Client: The target is an ester cyclase from the PVC group, possibly one domain of it.

Target sequence: MSEANKALVRRYYAEAMGDLSGIGQLVTNTFVDHHMPPDLPPGPEGVRRFFKDVLGGIFSGLKIEIEFMLAEGDKVDCHFVVTVKHIGDFGDIKARGNVIHLPAISTFRIENGKLAEAWEIYDKDSLLQQMRA

Starting nanobody, numbered sequentially: QVQLQESGGGLVQAGGSLRLSCAVSGSILGLYIMDWYRQAPGKQRELVASLLFGDLADYADSVKGRFTITRDNAKNTVYLQMNSLKPEDTAVYYCHAKEIRGPGKPTSEDYWGQGTQVTVSS

Computed backbone of the complex, before any changes:
Amino acid sequence: MSEANKALVRRYYAEAMGDLSGIGQLVTNTFVDHHMPPDLPPGPEGVRRFFKDVLGGIFSGLKIEIEFMLAEGDKVDCHFVVTVKHIGDFGDIKARGNVIHLPAISTFRIENGKLAEAWEIYDKDSLLQQMRA
Amino acid sequence: QVQLQESGGGLVQAGGSLRLSCAVSGSILGLYIMDWYRQAPGKQRELVASLLFGDLADYADSVKGRFTITRDNAKNTVYLQMNSLKPEDTAVYYCHAKEIRGPGKPTSEDYWGQGTQVTVSS
């Protein structure tokens, strides 16, 4: 159970780094990430729009390297590093192609063998500092 | 179509506080970048605060620590809390938004409010 749940999270991030064509097998139709824009549809379509359109407007070259995972019950906690290139302007921060390395933590709730819910934490000040560098 | 309407401006003494509001017609939920700009007489419009995804805020150095941008999705409103106001903060303040819409085709449209005057007396 724990290893199957961890494998779901690995596949989710592999899809995020790819074309997301397989995401419908990994997330429930009601999947919500509480730190994605709330106007995104639930489920696979919301995940696709987030990675392709929302993040893709500001960052490119998404790479996710999982450091470790902890699993208990229906939850998986995933510690990872995001690497992206800054390509879209944000406020007065002009994109200069900076490569950003950002440690992050996600927690997923699994329901019936699929990801149902997620939470995210990362260091916002570090992200802004690297975008400005 | 999105329309932005600022309010909350006015005259305040130095050291005082104001909260600006930006009401969004329709839904705020498609507006991933929300900003406040200001323009003093004879100056170029300058960015004051930016809010990405409703979560990541960045500020001009001149206002950092004094101003806070937030949004309330339920009220379709973006706020700028301005504390420790200085005469140099006197300007017309504009709400600005960028929208990303549509499946597979992000559209980056700029929306601007009409502005609200803030005057800080010494």

Consultant: All structures and binding effects here are computed, and only experiments could confirm them.

Client: What happens with serine in place of the binder's Leu29, in CDR1?

Consultant: It gives a predicted gain and is kept. Leu29 lies against the target's Asp39, whereas Ser29 hydrogen-bonds through its backbone to the target's Arg49. A small polar residue may suit these charged surroundings better.

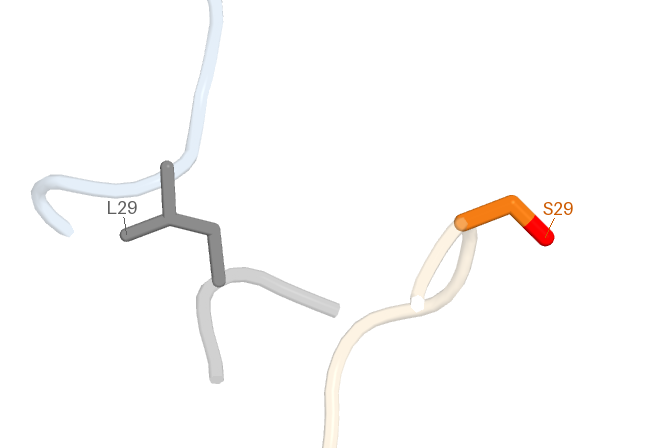
Serine in place of Leu29, with no target residue near enough to draw; close-ups show old side chains gray, new ones orange and target residues blue. The close-ups each come from a single predicted structure, whose polar contacts are dashed; only those that persist from model to model count as bonds in the text.

Client: And phenylalanine in place of Asp55, in CDR2?

Consultant: That scores far below the best design so far. Asp55 hydrogen-bonds to the target's His35 and holds its Lys124 through a salt bridge and a backbone hydrogen bond. The mutant has no reliable pose, plausibly because a bulky, uncharged ring cannot replace that charge pairing.

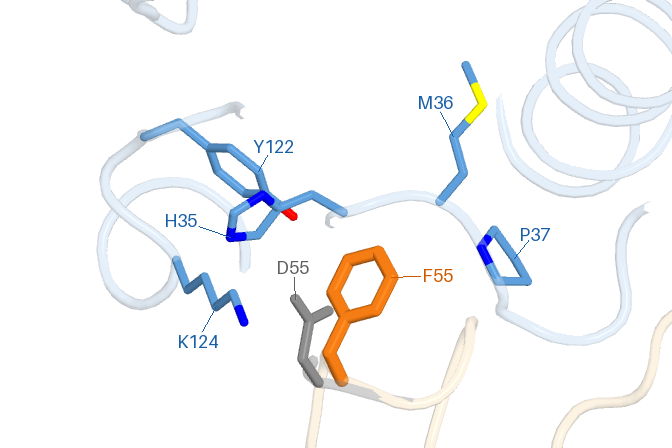
Phenylalanine in place of Asp55, with target His35, Tyr122 and Lys124.

Client: What about isoleucine in place of Leu31 in CDR1, with leucine in place of Ile100 in CDR3?

Consultant: The pair is predicted to stabilize the complex, and both carry forward. Ile31 retains contact with the target's Leu40 and Val54 and adds Pro37 and Asp39. Leu100 settles against target Val54 and Ile58, where Ile100 only grazed the surface, and the binder's Gly102 gains a backbone hydrogen bond to target Asp53. Better hydrophobic fit seems likely, though neither mutation can be credited alone.

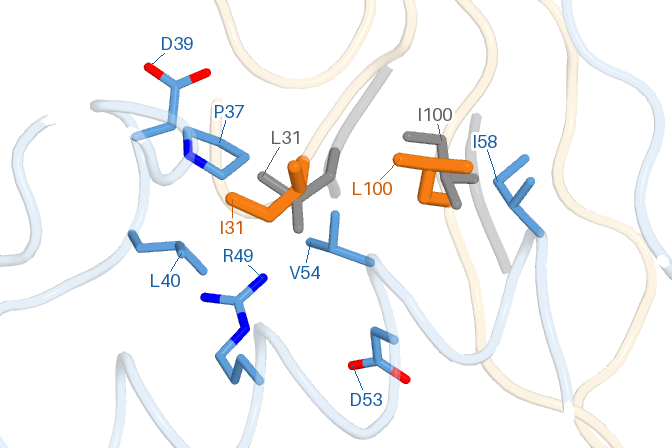
Isoleucine in place of Leu31 and leucine in place of Ile100, with target Pro37, Leu40, Val54 and Ile58.

Client: Next, lysine in place of Glu99, in CDR3?

Consultant: A predicted loss, so Glu99 stays. Neither residue steadily touches the target, suggesting an indirect effect. The binder's Tyr32 and Leu100 gain contacts, but Ser29 loses its bond to target Arg49, and Ile31 leaves target Pro37 and Leu40.

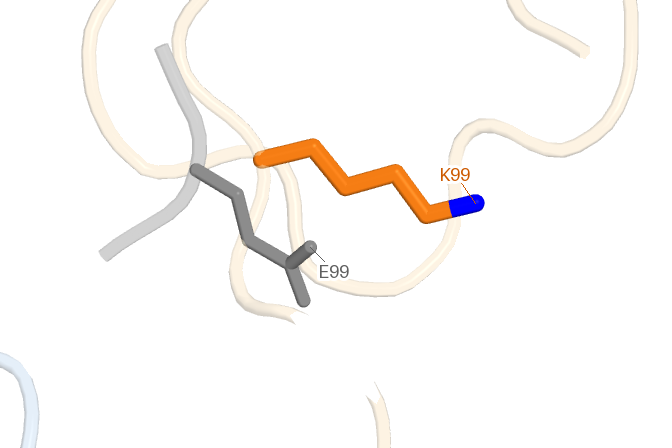
Lysine in place of Glu99, with no target residue close enough to show.

Client: How about aspartate in place of Glu109, also in CDR3?

Consultant: The prediction is essentially unchanged, and Glu109 remains. Both acids lack steady target contact, and the binder's Ile31 parting from target Asp39 has no evident cost.

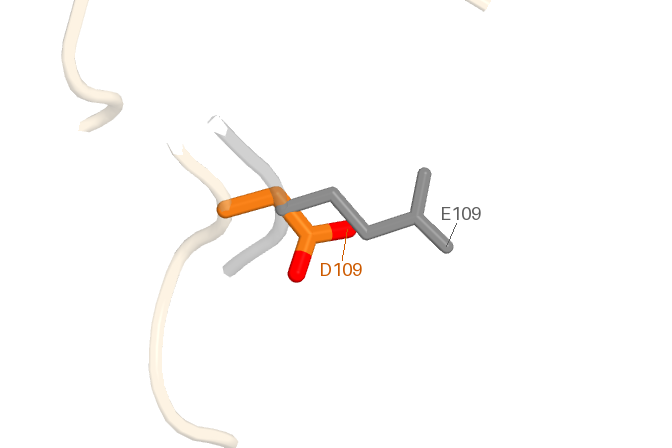
Aspartate in place of Glu109, with no target residue in drawing range.

Client: Methionine in place of both Leu52 in CDR2 and Arg101 in CDR3?

Consultant: This mutant scores far below the best design so far. Met52 preserves contact with the target's Phe90 and adds Ile58, while Met101 loses arginine's faint touch on target Asp53, Gly56 and Gly57. The binder's Ile31 also leaves target Pro37, Asp39 and Leu40. That may contribute, but the contacts don't fully explain so large a drop.

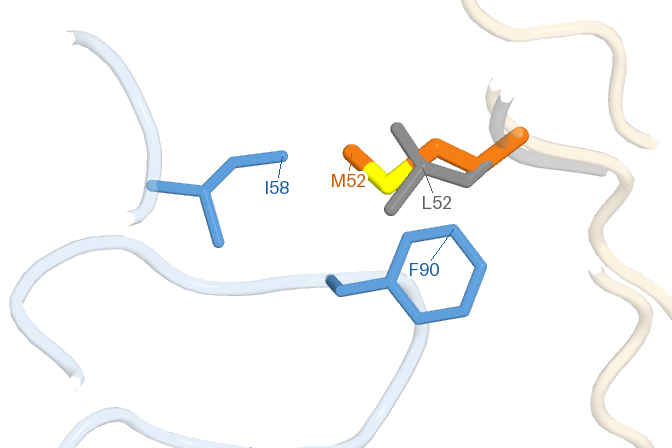
Methionine in place of Leu52, with target Ile58 and Phe90.

Client: What about alanine in place of Leu56 in CDR2, plus tryptophan in place of Gly102 in CDR3?

Consultant: Together they are predicted to destabilize the complex severely, leaving no dependable pose. Leu56 nestles against the target's Phe90, Lys124 and Leu128, which alanine is probably too short to span. Tryptophan could also crowd the backbone bond from Gly102 to target Asp53.

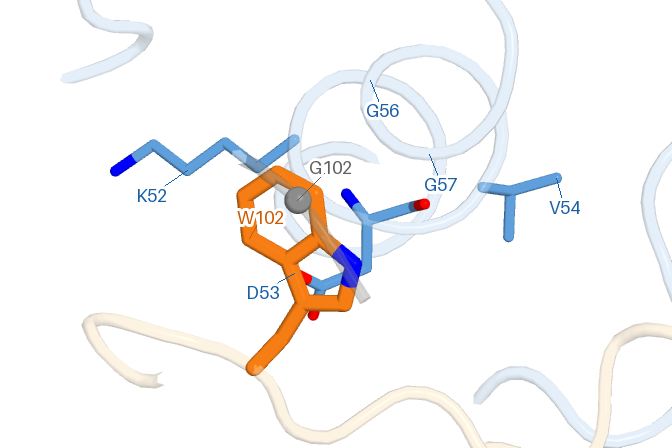
Tryptophan in place of Gly102, overlaid on the earlier pose beside target Lys52, Asp53 and Val54.

Client: And histidine in place of Leu51 with aspartate in place of Phe53, both in CDR2?

Consultant: The predicted loss is large, and the pose is uncertain. Leu51 only brushes the target's Phe90, but Phe53 rests on its Phe50, Val54 and Leu55. Burying a charge there would probably be costly, although histidine could separately disturb the loop.

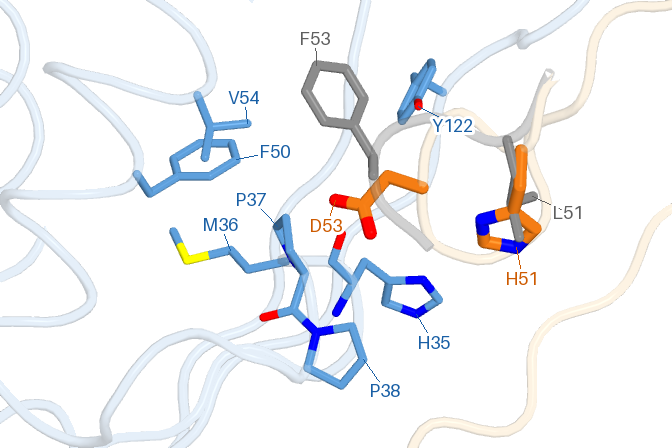
Histidine in place of Leu51 and aspartate in place of Phe53, overlaid on the earlier pose near target Pro37, Phe50 and Val54.

Client: Histidine in place of Arg101?

Consultant: It scores about level, so arginine stays. Both residues skim the target's Asp53, Gly56 and Gly57, suggesting that a full positive charge is unnecessary here. The binder's Ile31 loses target Asp39 and Leu40 without apparent penalty.

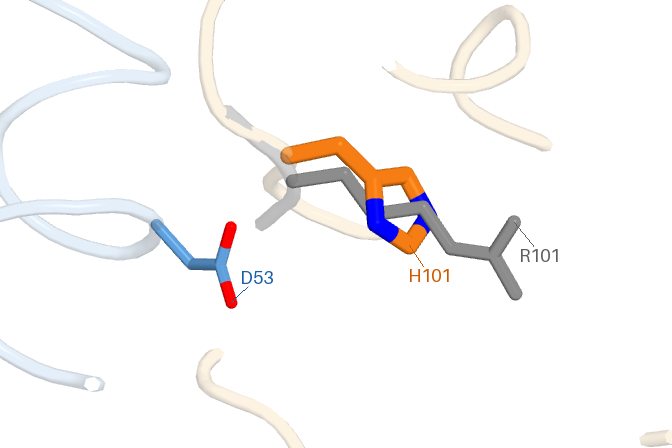
Histidine in place of Arg101, with target Asp53.

Client: What about threonine in place of Ser29, with serine in place of Pro103 in CDR3?

Consultant: There is no appreciable predicted change, and neither is adopted. Thr29 makes the same backbone bond to the target's Arg49, which the binder's Ile31 now also touches. Ser103 has weaker contact than proline with target Gly56.

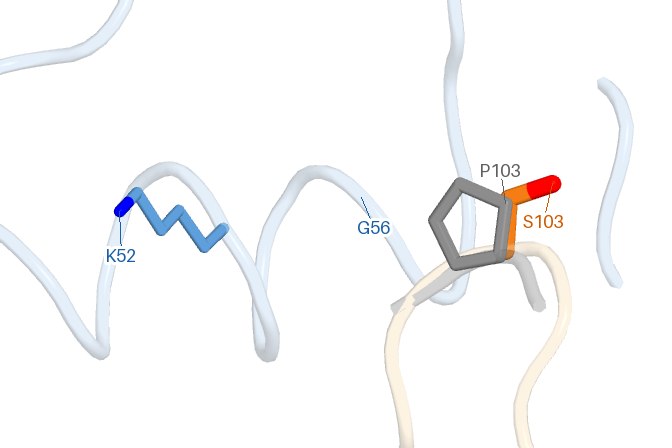
Serine in place of Pro103, with target Lys52 and Gly56.

Client: Alanine in place of Gly30 in CDR1, and glutamate in place of Leu100?

Consultant: The mutant falls far below the best design so far, with no trustworthy pose. Glutamate would put a charge where Leu100 meets the target's hydrophobic Val54 and Ile58, near acidic Asp53. Gly30 hardly touches target Asp39 and Arg49, but its flexibility may matter too.

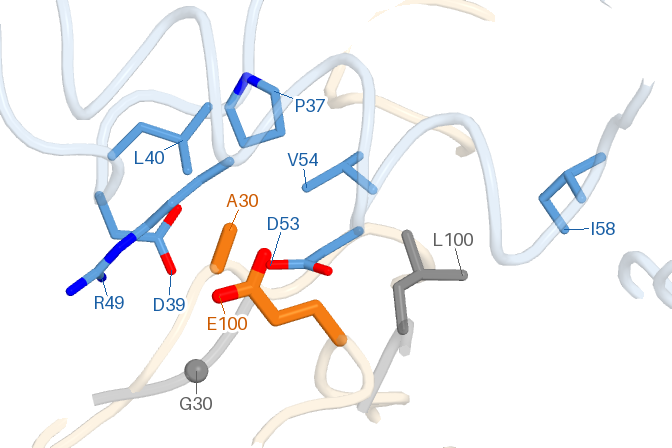
Alanine in place of Gly30 and glutamate in place of Leu100, with target Asp39, Arg49, Asp53, Val54 and Ile58.

Client: And glutamine in place of Leu56, with arginine in place of Lys105 in CDR3?

Consultant: These bring a large predicted loss and no convincing pose. Arginine could in principle preserve the salt bridge from Lys105 to the target's Asp53. I therefore suspect polar glutamine beside target Phe90 and Leu128, though the pairing leaves that unproven.

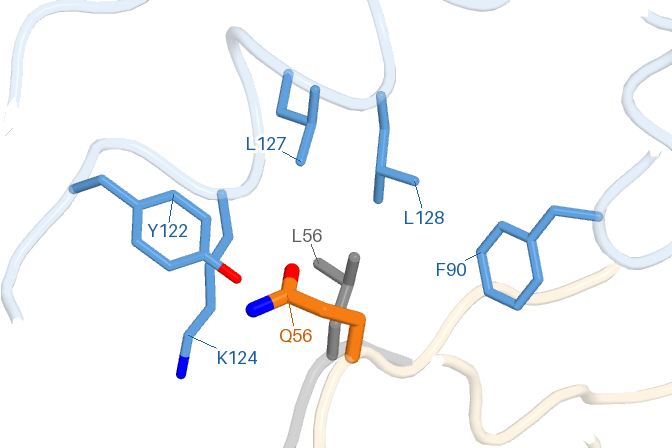
Glutamine in place of Leu56, overlaid on the earlier pose with target Phe90, Lys124 and Leu128.

Client: What of aspartate in place of Leu52 and valine in place of Leu56?

Consultant: They are predicted to destabilize the complex greatly, and its arrangement becomes uncertain. Both leucines lean on the target's Phe90. Making one charged and the other shorter probably undermines their shared hydrophobic contact.

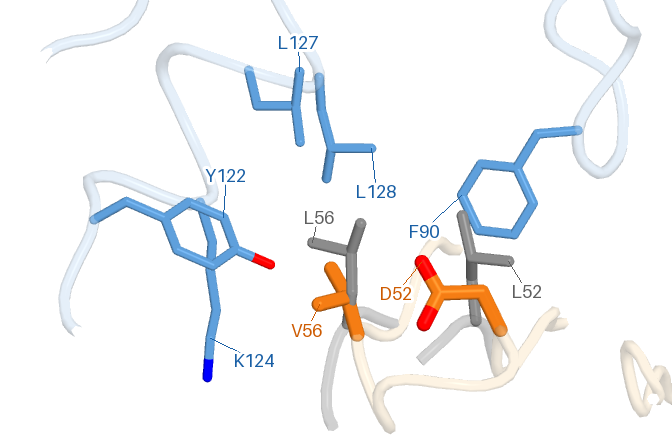
Aspartate in place of Leu52 and valine in place of Leu56, overlaid on the earlier pose near target Phe90 and Leu128.

Client: Leucine in place of Phe53, with proline in place of Gly54, in CDR2?

Consultant: This scores above the best design so far, and both are kept. Leu53 meets the target's Pro37 instead of Phe50, Val54 and Leu55. Pro54 sits against target His35 and Met36, where glycine had no steady contact. The binder's Leu56 adds target Leu127, while Ile31 loses target Asp39. Proline may stiffen the loop while adding nonpolar surface, but the two effects can't be separated.

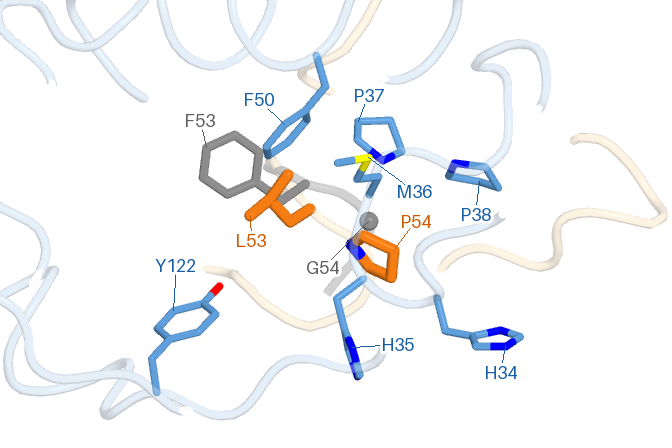
Leucine in place of Phe53 and proline in place of Gly54, with target His35, Met36 and Pro37.

Client: What about lysine in place of Glu99, now with aspartate in place of Pro103?

Consultant: The combination yields a predicted gain and carries forward. Pro103 grazed the target's Lys52 and Gly56, but neither new residue has steady target contact. Elsewhere, the binder's Ile28 meets target Asp39, and Gly30 forms a backbone-to-backbone hydrogen bond with it. The binder's Asp58 swaps a repulsive approach to target Asp92 for a bond to its backbone, although Asp58 leaves target Leu128 and Ser50 leaves target Phe90. Lys99 alone scored worse in an earlier design, so the benefit appears indirect and dependent on context.

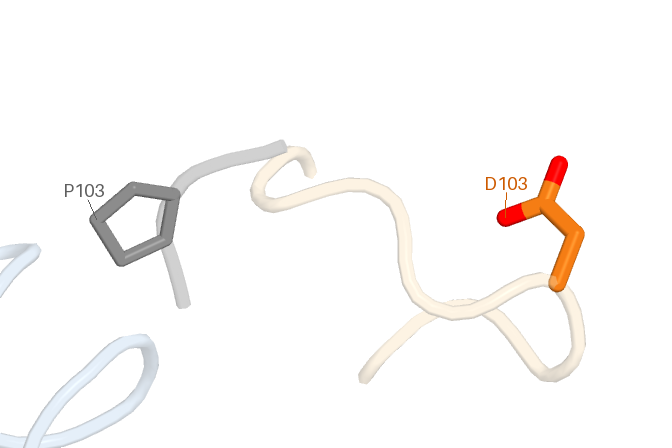
Aspartate in place of Pro103, with no target residue near enough to appear.

Client: Serine in place of Gly30, plus threonine in place of Ser50 in CDR2?

Consultant: A predicted loss, so neither is retained. Thr50 makes fuller contact with the target's Phe90 and Gly91, and a few contacts form elsewhere. However, Ser30 loses the backbone bond to target Asp39, and the binder's Ile28, Ile33 and Leu53 leave target Asp39, Phe90 and Pro38, respectively. Glycine may allow a backbone shape that serine disfavors.

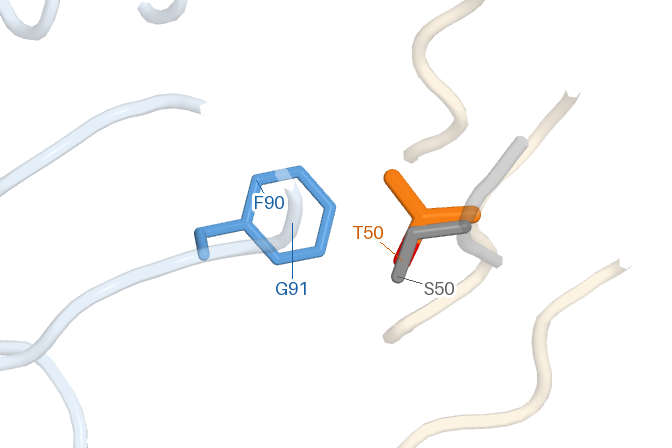
Threonine in place of Ser50, with target Phe90 and Gly91.

Client: And glutamate in place of Asp55 with leucine in place of Asp58, in CDR2?

Consultant: That scores below the best design so far. Glu55 retains the salt bridge to the target's Lys124 and hydrogen-bonds to its His35. Leu58 lies against target Phe90, Gly91, Ile93 and Leu128, but gives up the salt bridge to Arg132 and the bond to the Asp92 backbone. The extra packing probably cannot repay those polar losses.

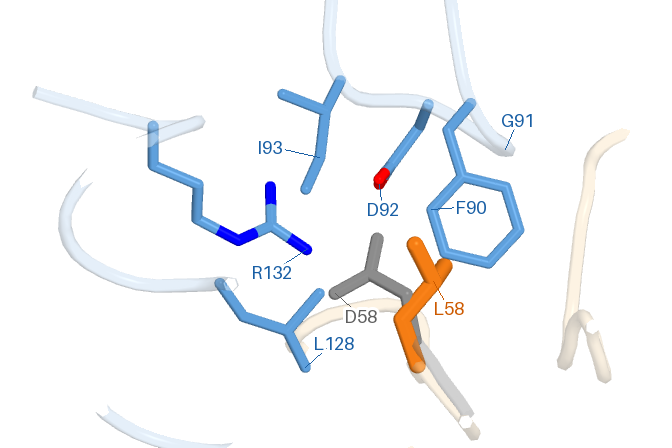
Leucine in place of Asp58, with target Phe90, Asp92, Leu128 and Arg132.

Client: Which design is best overall?

Consultant: The one carrying Ser29, Ile31, Leu53, Pro54, Lys99, Leu100 and Asp103. It scores far above the start, with a confidently predicted interface.

Final sequence: QVQLQESGGGLVQAGGSLRLSCAVSGSISGIYIMDWYRQAPGKQRELVASLLLPDLADYADSVKGRFTITRDNAKNTVYLQMNSLKPEDTAVYYCHAKKLRGDGKPTSEDYWGQGTQVTVSS

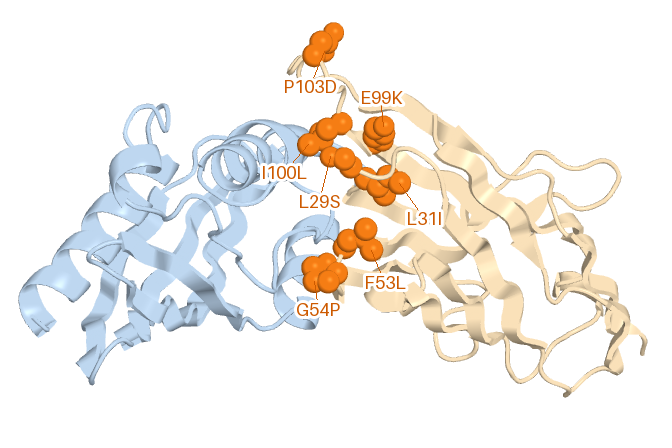
The final complex, with the target pale blue, the binder pale orange and mutated side chains as orange spheres.

Client: What does this target want from a binder?

Consultant: The predictions favor a CDR2 that combines hydrophobic packing with well-placed acids. The binder's Leu52 and Leu56, helped by Ile33, cover target Phe90, and Leu56 extends to Leu127 and Leu128. The binder's Asp55 and Asp58 pair with target Lys124 and Arg132, while Leu53 and Pro54 fit the target loop from His35 to Pro38.

Elsewhere, they favor the binder's Gly30 bonding to target Asp39, and leucine at binder position 100, which ends up against target Arg49 and Asp53. They disfavor removing either CDR2 acid, shrinking Leu56 or making it polar, and placing acids at binder positions 52, 53 or 100. Of those warnings, only the one for Asp55 rests on a single mutation.